# A helical minibinder on the strands of Drosophila Dscam

The target is Down syndrome cell adhesion molecule (Dscam), isoform AK, from Drosophila melanogaster, possibly a single domain of it.

Target sequence: GASGSVPPSIAPFSFGDDPVNTGENAGVQCMVQKGDVPITIKWTLNSRPIINGEEGITILKLSPKTSVLNIAAVEQDHRGVFKCIAENKAGSSFTTSELKVN

Starting binder: QLSEEEFRLILRILIVYIRRFRRQAKAEGKHGNSKESSEEREDEVSQDKEVIRELFKLLMQQPEEDREAFLRELEQQ

The two are predicted to dock like this:
Amino acid sequence: GASGSVPPSIAPFSFGDDPVNTGENAGVQCMVQKGDVPITIKWTLNSRPIINGEEGITILKLSPKTSVLNIAAVEQDHRGVFKCIAENKAGSSFTTSELKVN
Amino acid sequence: QLSEEEFRLILRILIVYIRRFRRQAKAEGKHGNSKESSEEREDEVSQDKEVIRELFKLLMQQPEEDREAFLRELEQQ
Repeated sequence: GASGSVPPSIAPFSFGDDPVNTGENAGVQCMVQKGDVPITIKWTLNSRPIINGEEGITILKLSPKTSVLNIAAVEQDHRGVFKCIAENKAGSSFTTSELKVN
Repeated sequence: QLSEEEFRLILRILIVYIRRFRRQAKAEGKHGNSKESSEEREDEVSQDKEVIRELFKLLMQQPEEDREAFLRELEQQ
């Protein structure tokens, strides 16, 4: 029926079109707009899973529908496609943004 | 009940979002006469405001000593 089978949808996010200089901060958020909790939010960089504390990347779950990714000091190894994947029992979705590094 | 490390990380993220929010507001004042993209910018501003609200809420739930420290940091922006 209509009860609670809503898969996640994710607000688009962007690191911006301009490259980021090494040593600068960069941050984005994965904000789930629709979808029944509980929702699992995961991140990948260039198709590799990343978790909080790996490679100088901070990942923090602010609420059931919001995860923040922050890089305090960007390095060349952070260059690439960041993907946020949100999943619940009704399905999954993802969105991406490329981090360009000078 | 955040650890000291977690508290500092959340504070740094909050400052990043506040700076980003201020840049977006400044861009609207100088270059924000383009009406074609204003709805997308409003969505991004709305998301940033929500993240700021949530981060601020987490920091305000901390003990008084930590709240005073974080408020002092915000004044320096």

The 77-residue binder lays two helices across the target's strands. From helix 1, L9, I10, I13 and V16 rest on target T58, L60, N70 and N25, respectively, while Y17 and R20 hydrogen-bond to target Q29 and nearby backbone. From helix 2, Q47, E50, V51, E54 and L55 cover target Q29, M31 and L62.

All structures and binding effects here are computed; none comes from a laboratory measurement. Each mutant is made from the running best, initially the starting design, and compared with it.

## Between the two helices

The first mutant has V to Y at position 16, Y to W at position 17, Q to Y at position 47 and E to Q at position 54. V16 touches target N25, Y17 and Q47 bond to target Q29, and E54 lies on target L62. It is a poorer predicted binder. The binder shifts: Y16 and W17 find no stable partner, Y47 moves to target G27, V28 and V68, and Q54 bonds to target S63 and T66. The larger rings may not fit the original arrangement.

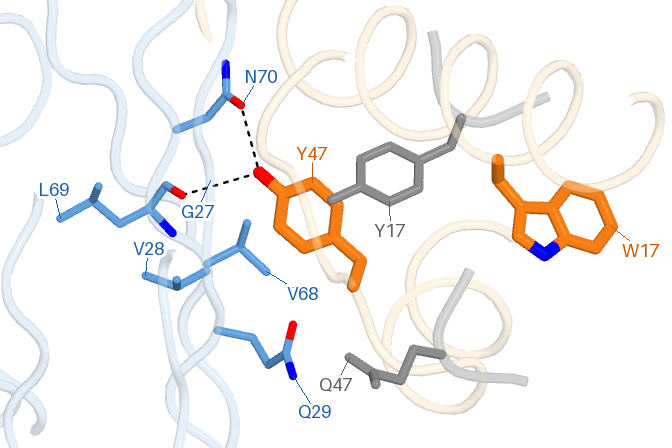
Q47Y and Y17W near target Q29, V68 and N70, with the old binder laid onto the new pose; old side chains are gray, new ones orange and target residues blue. Dashes in these pictures mark polar contacts in a single prediction; the text counts only contacts that most of the models share.

Next come Y to H at position 17, Q to K at position 47 and E to L at position 54, again replacing partners of target Q29 and L62. The result is a much poorer predicted binder, with no reliable placement. Disturbing the hydrogen bonds to target Q29 from both helices is a plausible cause.

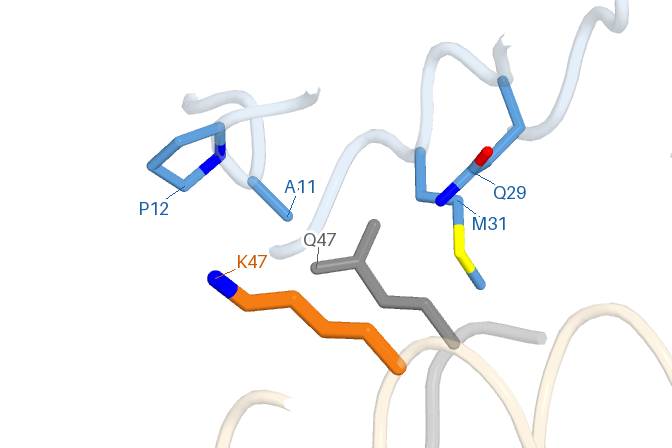
Q47K near target P12, Q29 and M31.

## Helix 1 beside target N25

E to R at position 5, which has no stable contact, accompanies V to L at position 16, which rests on target N25. This better predicted binder becomes the running best. R5 remains free, while L16 reaches target A26 as well. Leucine's extra length may improve packing, though the charge reversal could also contribute.

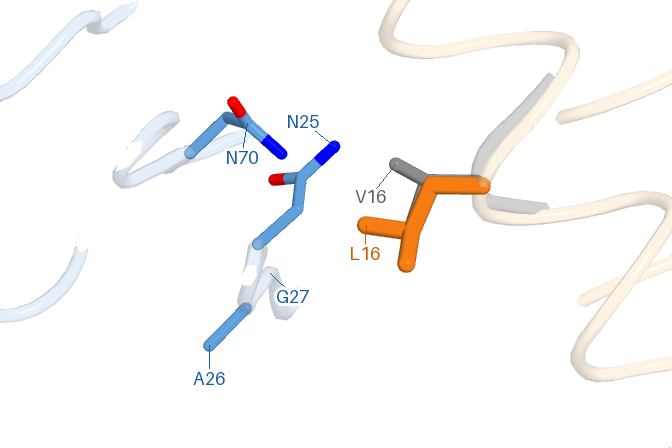
V16L near target N25 and A26.

I to L at position 13 and L to I at position 16 exchange isomers over target N70 and target N25 and A26, respectively. The pair makes a much poorer predicted binder. L13 adds target V68, but I16 loses target A26, and Y17 loses its bond to the backbone of target V28. These small changes do not readily explain so large a drop.

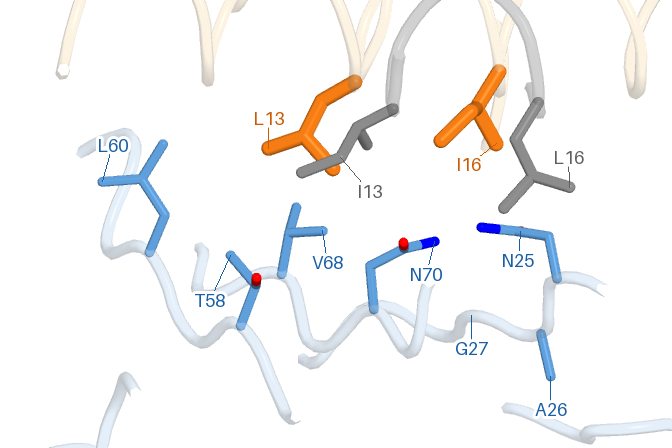
I13L and L16I near target N25, A26, V68 and N70.

## The polar centre at target Q29

Y to R at position 17, R to G at position 20 and V to L at position 51 all replace residues touching target Q29. The mutant is a far poorer predicted binder and cannot be placed with confidence. It probably suffers from losing the tyrosine ring and R20's hydrogen bonds, and glycine may also loosen the helix.

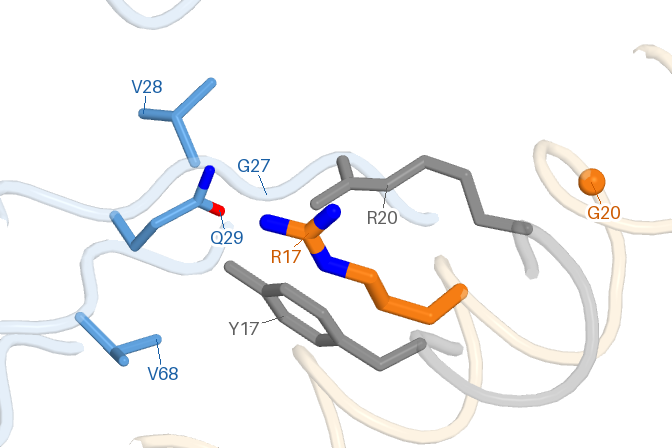
Y17R and R20G near target G27 and Q29, laid onto the earlier design's pose.

Another mutant combines Y to F at position 17, S to R at position 37 and Q to V at position 47. S37 has no stable contact, whereas Y17 and Q47 bond to target Q29. It too is a much poorer predicted binder, with an uncertain pose. Neither phenylalanine nor valine offers a side-chain hydrogen bond, which may leave the target's amide unsatisfied.

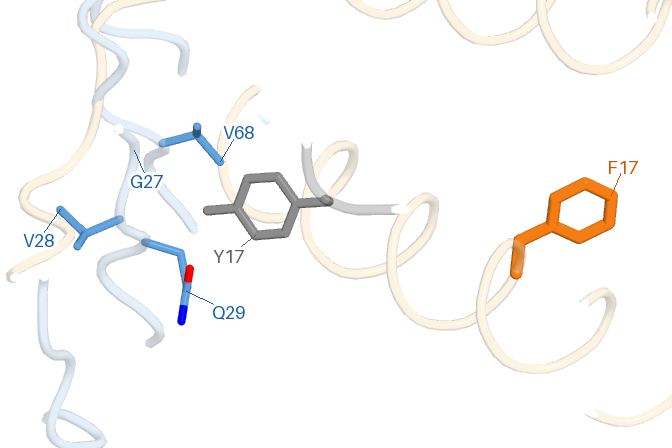
Y17F near target V28 and Q29, laid onto the earlier design's pose.

## From target N25 to M31

R to N at position 12 changes a residue that grazes target N25, while S to R at position 37 and S to R at position 46 change residues without stable contacts. Together they give a better predicted binder, the new running best. N12 bonds to target N25 through its backbone, and L9, I13 and L16 gain target N70, V68 and G27, respectively, although Y17 loses its bond to target V28. The shorter side chain may let helix 1 settle closer; the added arginines could matter too.

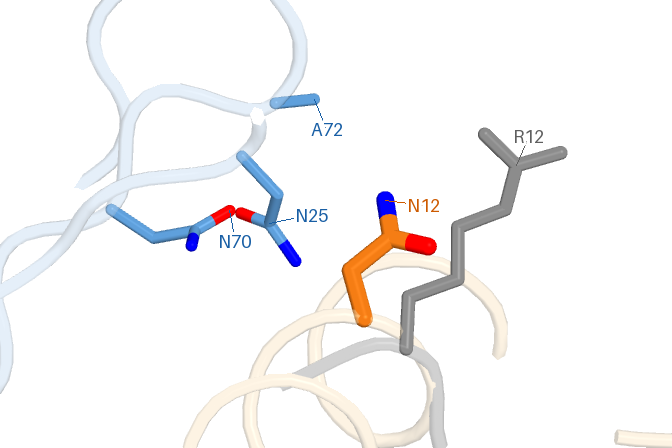
R12N near target N25, N70 and A72.

I to L at position 13, Y to F at position 17 and Q to H at position 47 follow. I13 covers target L60, V68 and N70, and the other two bond to target Q29. This is a poorer predicted binder. L13 loses target L60, F17 packs against target V28 and Q29, and H47 against target A11 and M31. Both rings make contact without the old hydrogen bonds, suggesting that packing alone is insufficient here.

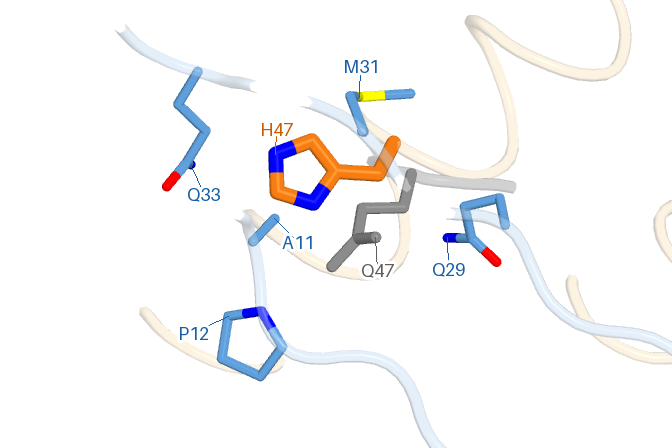
Q47H near target A11, Q29 and M31.

The next mutant carries I to N at position 13, R to M at position 20, E to R at position 50 and L to K at position 55. The old residues touch, in order, the patch around target V68, target Q29, target M31 and target L62. A far poorer predicted binder results, docked differently. N13 bonds to the backbone of target K61, R50 and K55 largely disengage, and M20 occupies target T58, L60, V68 and N70. That patch seems to attract a nonpolar side chain even in another pose.

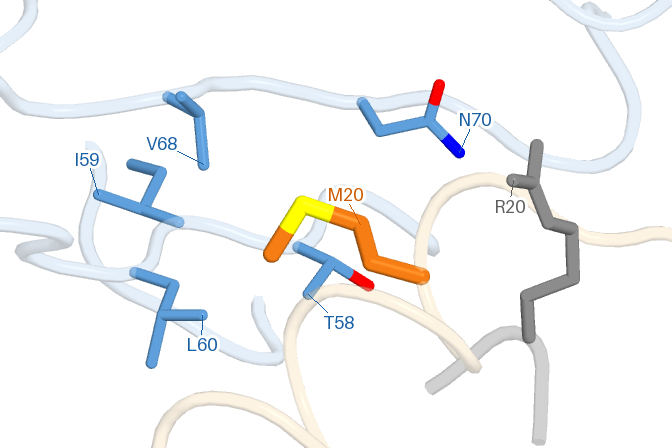
R20M near target T58, L60, V68 and N70, with the old binder laid onto the new pose.

I to L at position 13, over target V68, now joins D to E at position 43, Q to N at position 47 and D to Q at position 48. Q47 bonds to target P12 and Q29, which D43 and D48, respectively, only brush. The mutant is an equally good predicted binder, near enough, and is not kept. L13 trades target L60 for G27, N47 retains only target M31, Q48 is free, and R20 loses its bond to target Q29. A new bond from E43 to target Q33 may compensate.

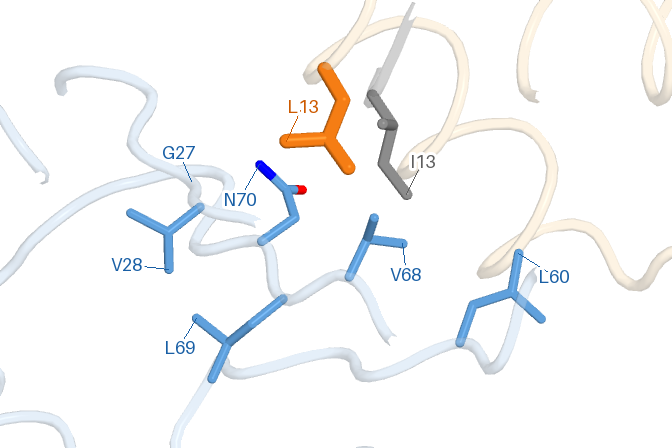
I13L near target G27, V68 and N70.

Y to Q at position 17 and E to D at position 54 shrink residues lying on target Q29 and L62. The outcome is a much poorer predicted binder with no dependable pose. Glutamine can hydrogen-bond but lacks a ring, and aspartate has less reach, so either may sacrifice packing.

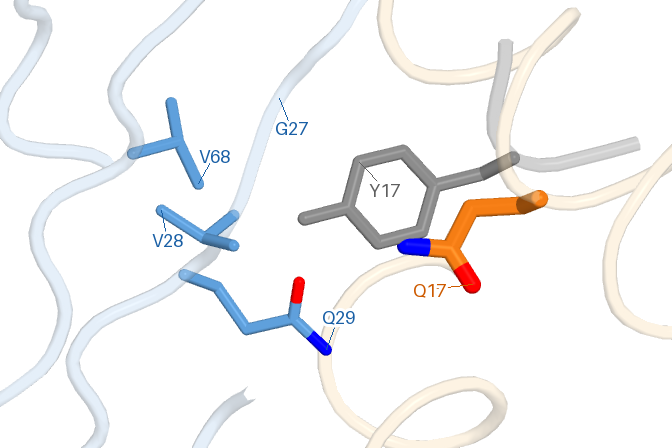
Y17Q near target V28 and Q29.

## Along helix 1 and its neighbours

L to I at position 16, which covers target N25, A26 and G27, comes with K to R at position 26, which has no stable contact. This mutant is neither a better nor a poorer predicted binder, and the running best stays. I16 loses target G27 and R20 its hydrogen bonds, while R26 stays free. New contacts from R5 to target G53 and T58, and from E6 to target L60, may offset the losses. Isoleucine's earlier poor showing thus appears to depend on context.

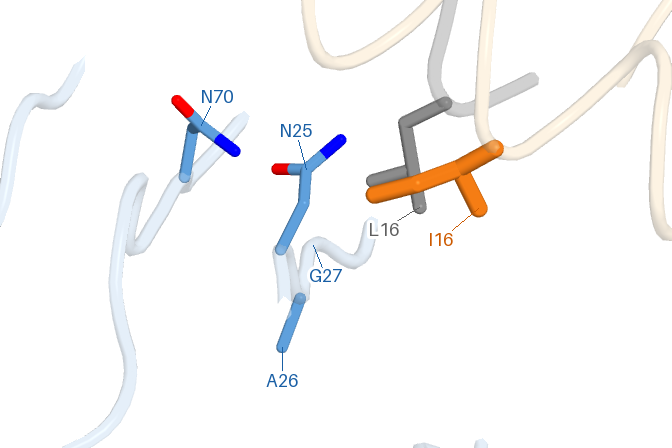
L16I near target N25, A26 and G27.

L to K at position 9 and I to A at position 10 alter residues at target L60, and Q to I at position 47 replaces a partner of target Q29 and M31. The combination is a far poorer predicted binder, without a credible pose. It may put charge on a nonpolar patch while removing hydrogen bonds from a polar one.

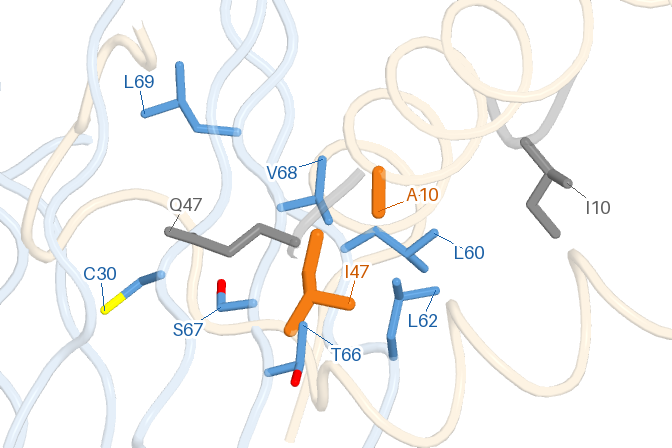
Q47I and I10A with target L60, L62 and V68, laid onto the earlier design's pose.

Then come N to H at position 12, R to L at position 20, D to V at position 43 and L to V at position 55, whose original residues meet target N25, Q29, P12 and L62, respectively. This is a much poorer predicted binder. No trustworthy pose emerges, and the changes are too scattered to identify a cause.

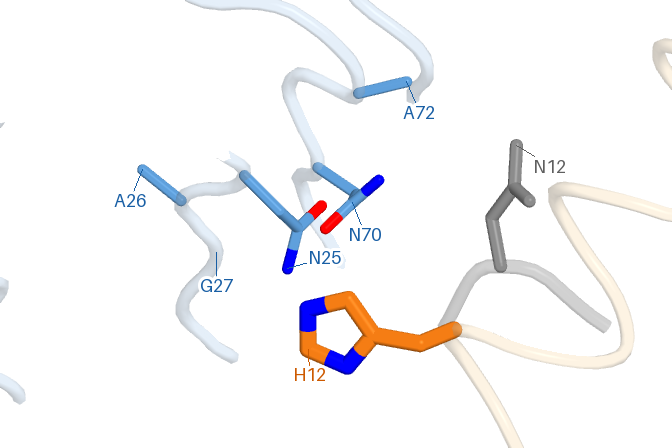
N12H near target N25, N70 and A72.

L to A at position 9 and I to L at position 13 change residues spanning target T58, L60, V68 and N70. They arrive with R to G at position 53 and F to V at position 70, neither in stable contact. The mutant is a better predicted binder and takes over as the running best. A9 and L13 leave target L60, but E6 now covers it, and R5 packs against target G53 and bonds to target T58. R20 and Q47 lose their bonds to target backbone. Alanine may let the start of helix 1 approach more closely, though no mutation is tested alone.

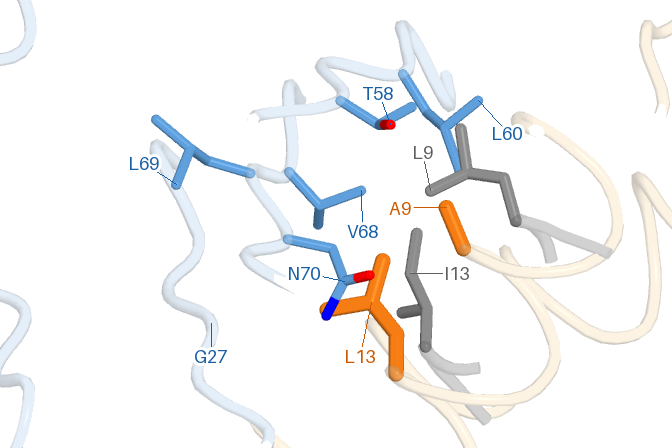
I13L and L9A near target T58, L60, V68 and N70.

## Around target L60 and L62

R to Y at position 5, I to Q at position 10, D to E at position 48 and E to S at position 54 are combined. R5 bonds to target T58, I10 and D48 skim target L60 and Q29, and E54 rests on target L62. They yield a far poorer predicted binder whose placement is uncertain. Losing arginine's bond and glutamate's packing could weaken both helices' hold.

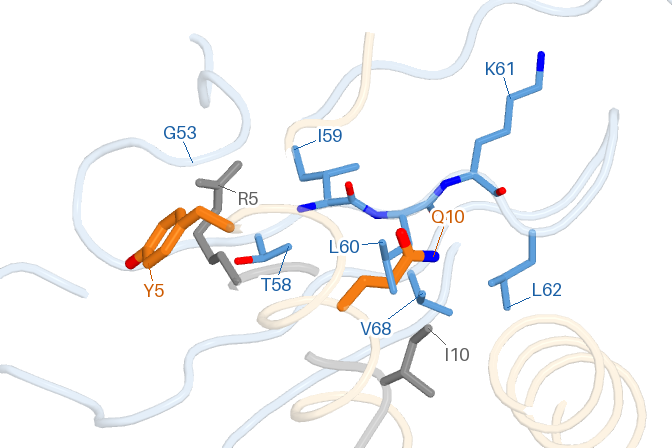
R5Y and I10Q near target T58, L60 and L62, laid onto the earlier design's pose.

E to A at position 6 shortens the side chain on target L60, and V to R at position 51 enlarges one against target Q29. Again the mutant is a much poorer predicted binder with no reliable pose. Arginine may crowd the centre, as leucine may have done there, but the loss of E6 could also count.

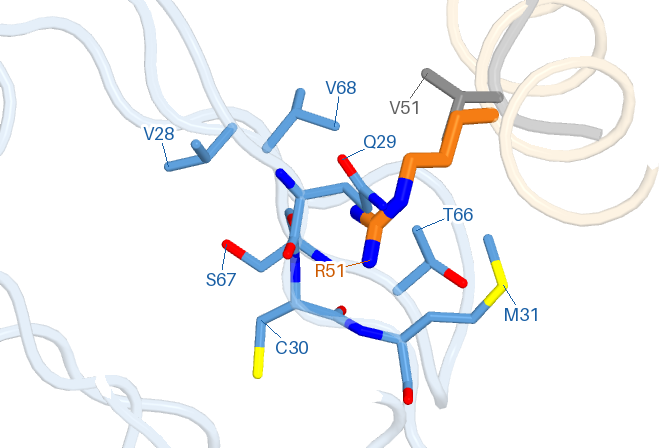
V51R near target Q29, M31 and V68, laid onto the earlier design's pose.

## The centre and its flanks

Y to D at position 17 and E to L at position 50 replace residues on target V28 and Q29 and on target M31, respectively. This far poorer predicted binder adopts another pose. D17 still bonds to target Q29, while L50 moves to target S63 and P64. A hydrogen bond without the ring's packing may be too little to hold the original position.

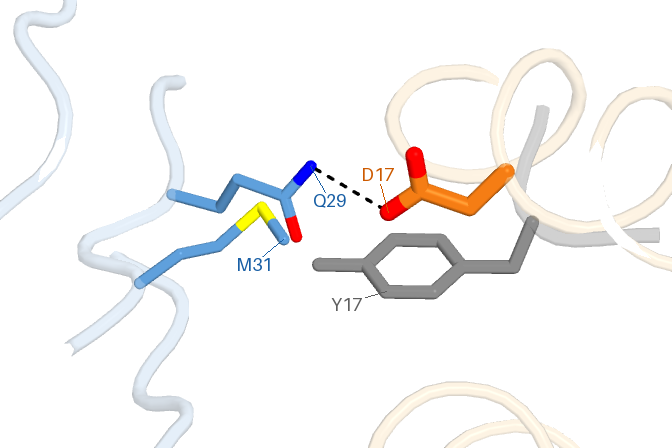
Y17D near target Q29 and M31, with the old binder laid onto the new pose.

N to D at position 12 changes a residue now bonded to target N25 and N70, and E to R at position 54 reverses the charge beside target L62. The pair gives a much poorer predicted binder. D12 and R54 make only glancing contacts, and R5 loses target G53 and its bond to target T58. Aspartate lacks asparagine's side-chain hydrogen-bond donor, which may contribute alongside the lost packing on target L62.

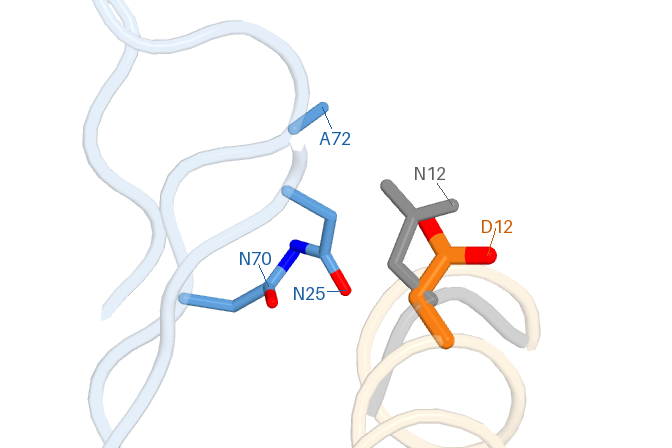
N12D near target N25, N70 and A72.

## The whole interface

The overall best is the mutant that introduced A9. It is a far better predicted binder than the start, with a confidently modelled interface, and carries R5, A9, N12, L13, L16, R37, R46, G53 and V70.

Final binder: QLSEREFRAILNLLILYIRRFRRQAKAEGKHGNSKERSEEREDEVRQDKEVIGELFKLLMQQPEEDREAVLRELEQQ

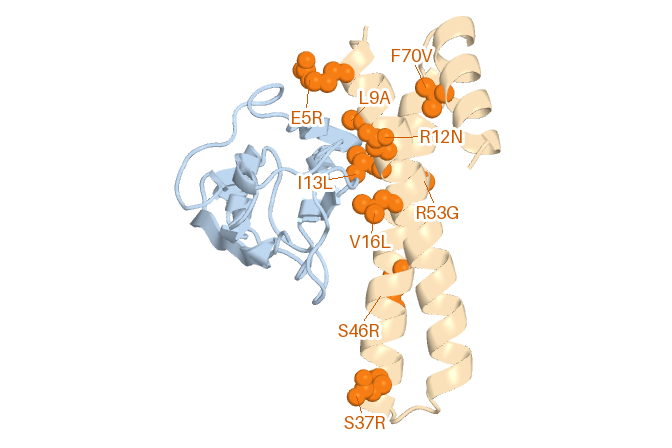
The final complex, with the target pale blue, the binder pale orange and side chains that differ from the start as orange spheres.

The predictions favor a binder that surrounds target Q29 with hydrogen-bonding groups and close packing. Tyrosine at position 17 supplies both, supported by R20, Q47 and a compact V51. Every mutant replacing Y17, R20 or V51 fares worse, although always with other mutations present; position 47 tolerates asparagine in one combination.

Along helix 1, they favor arginine at position 5 and alanine at 9 over target T58, glutamate at 6 on target L60, and a neutral amide at 12 between target N25 and N70. Leucine or isoleucine suits positions 13 and 16, over target V68 and A26, though the pairing matters. On helix 2, E50 should stay on target M31, and E54 and L55 on target L62.

The predictions disfavor stripping polar groups from around target Q29, enlarging position 51, replacing E54, and adding charged or polar side chains where positions 9 and 13 meet the target's strands.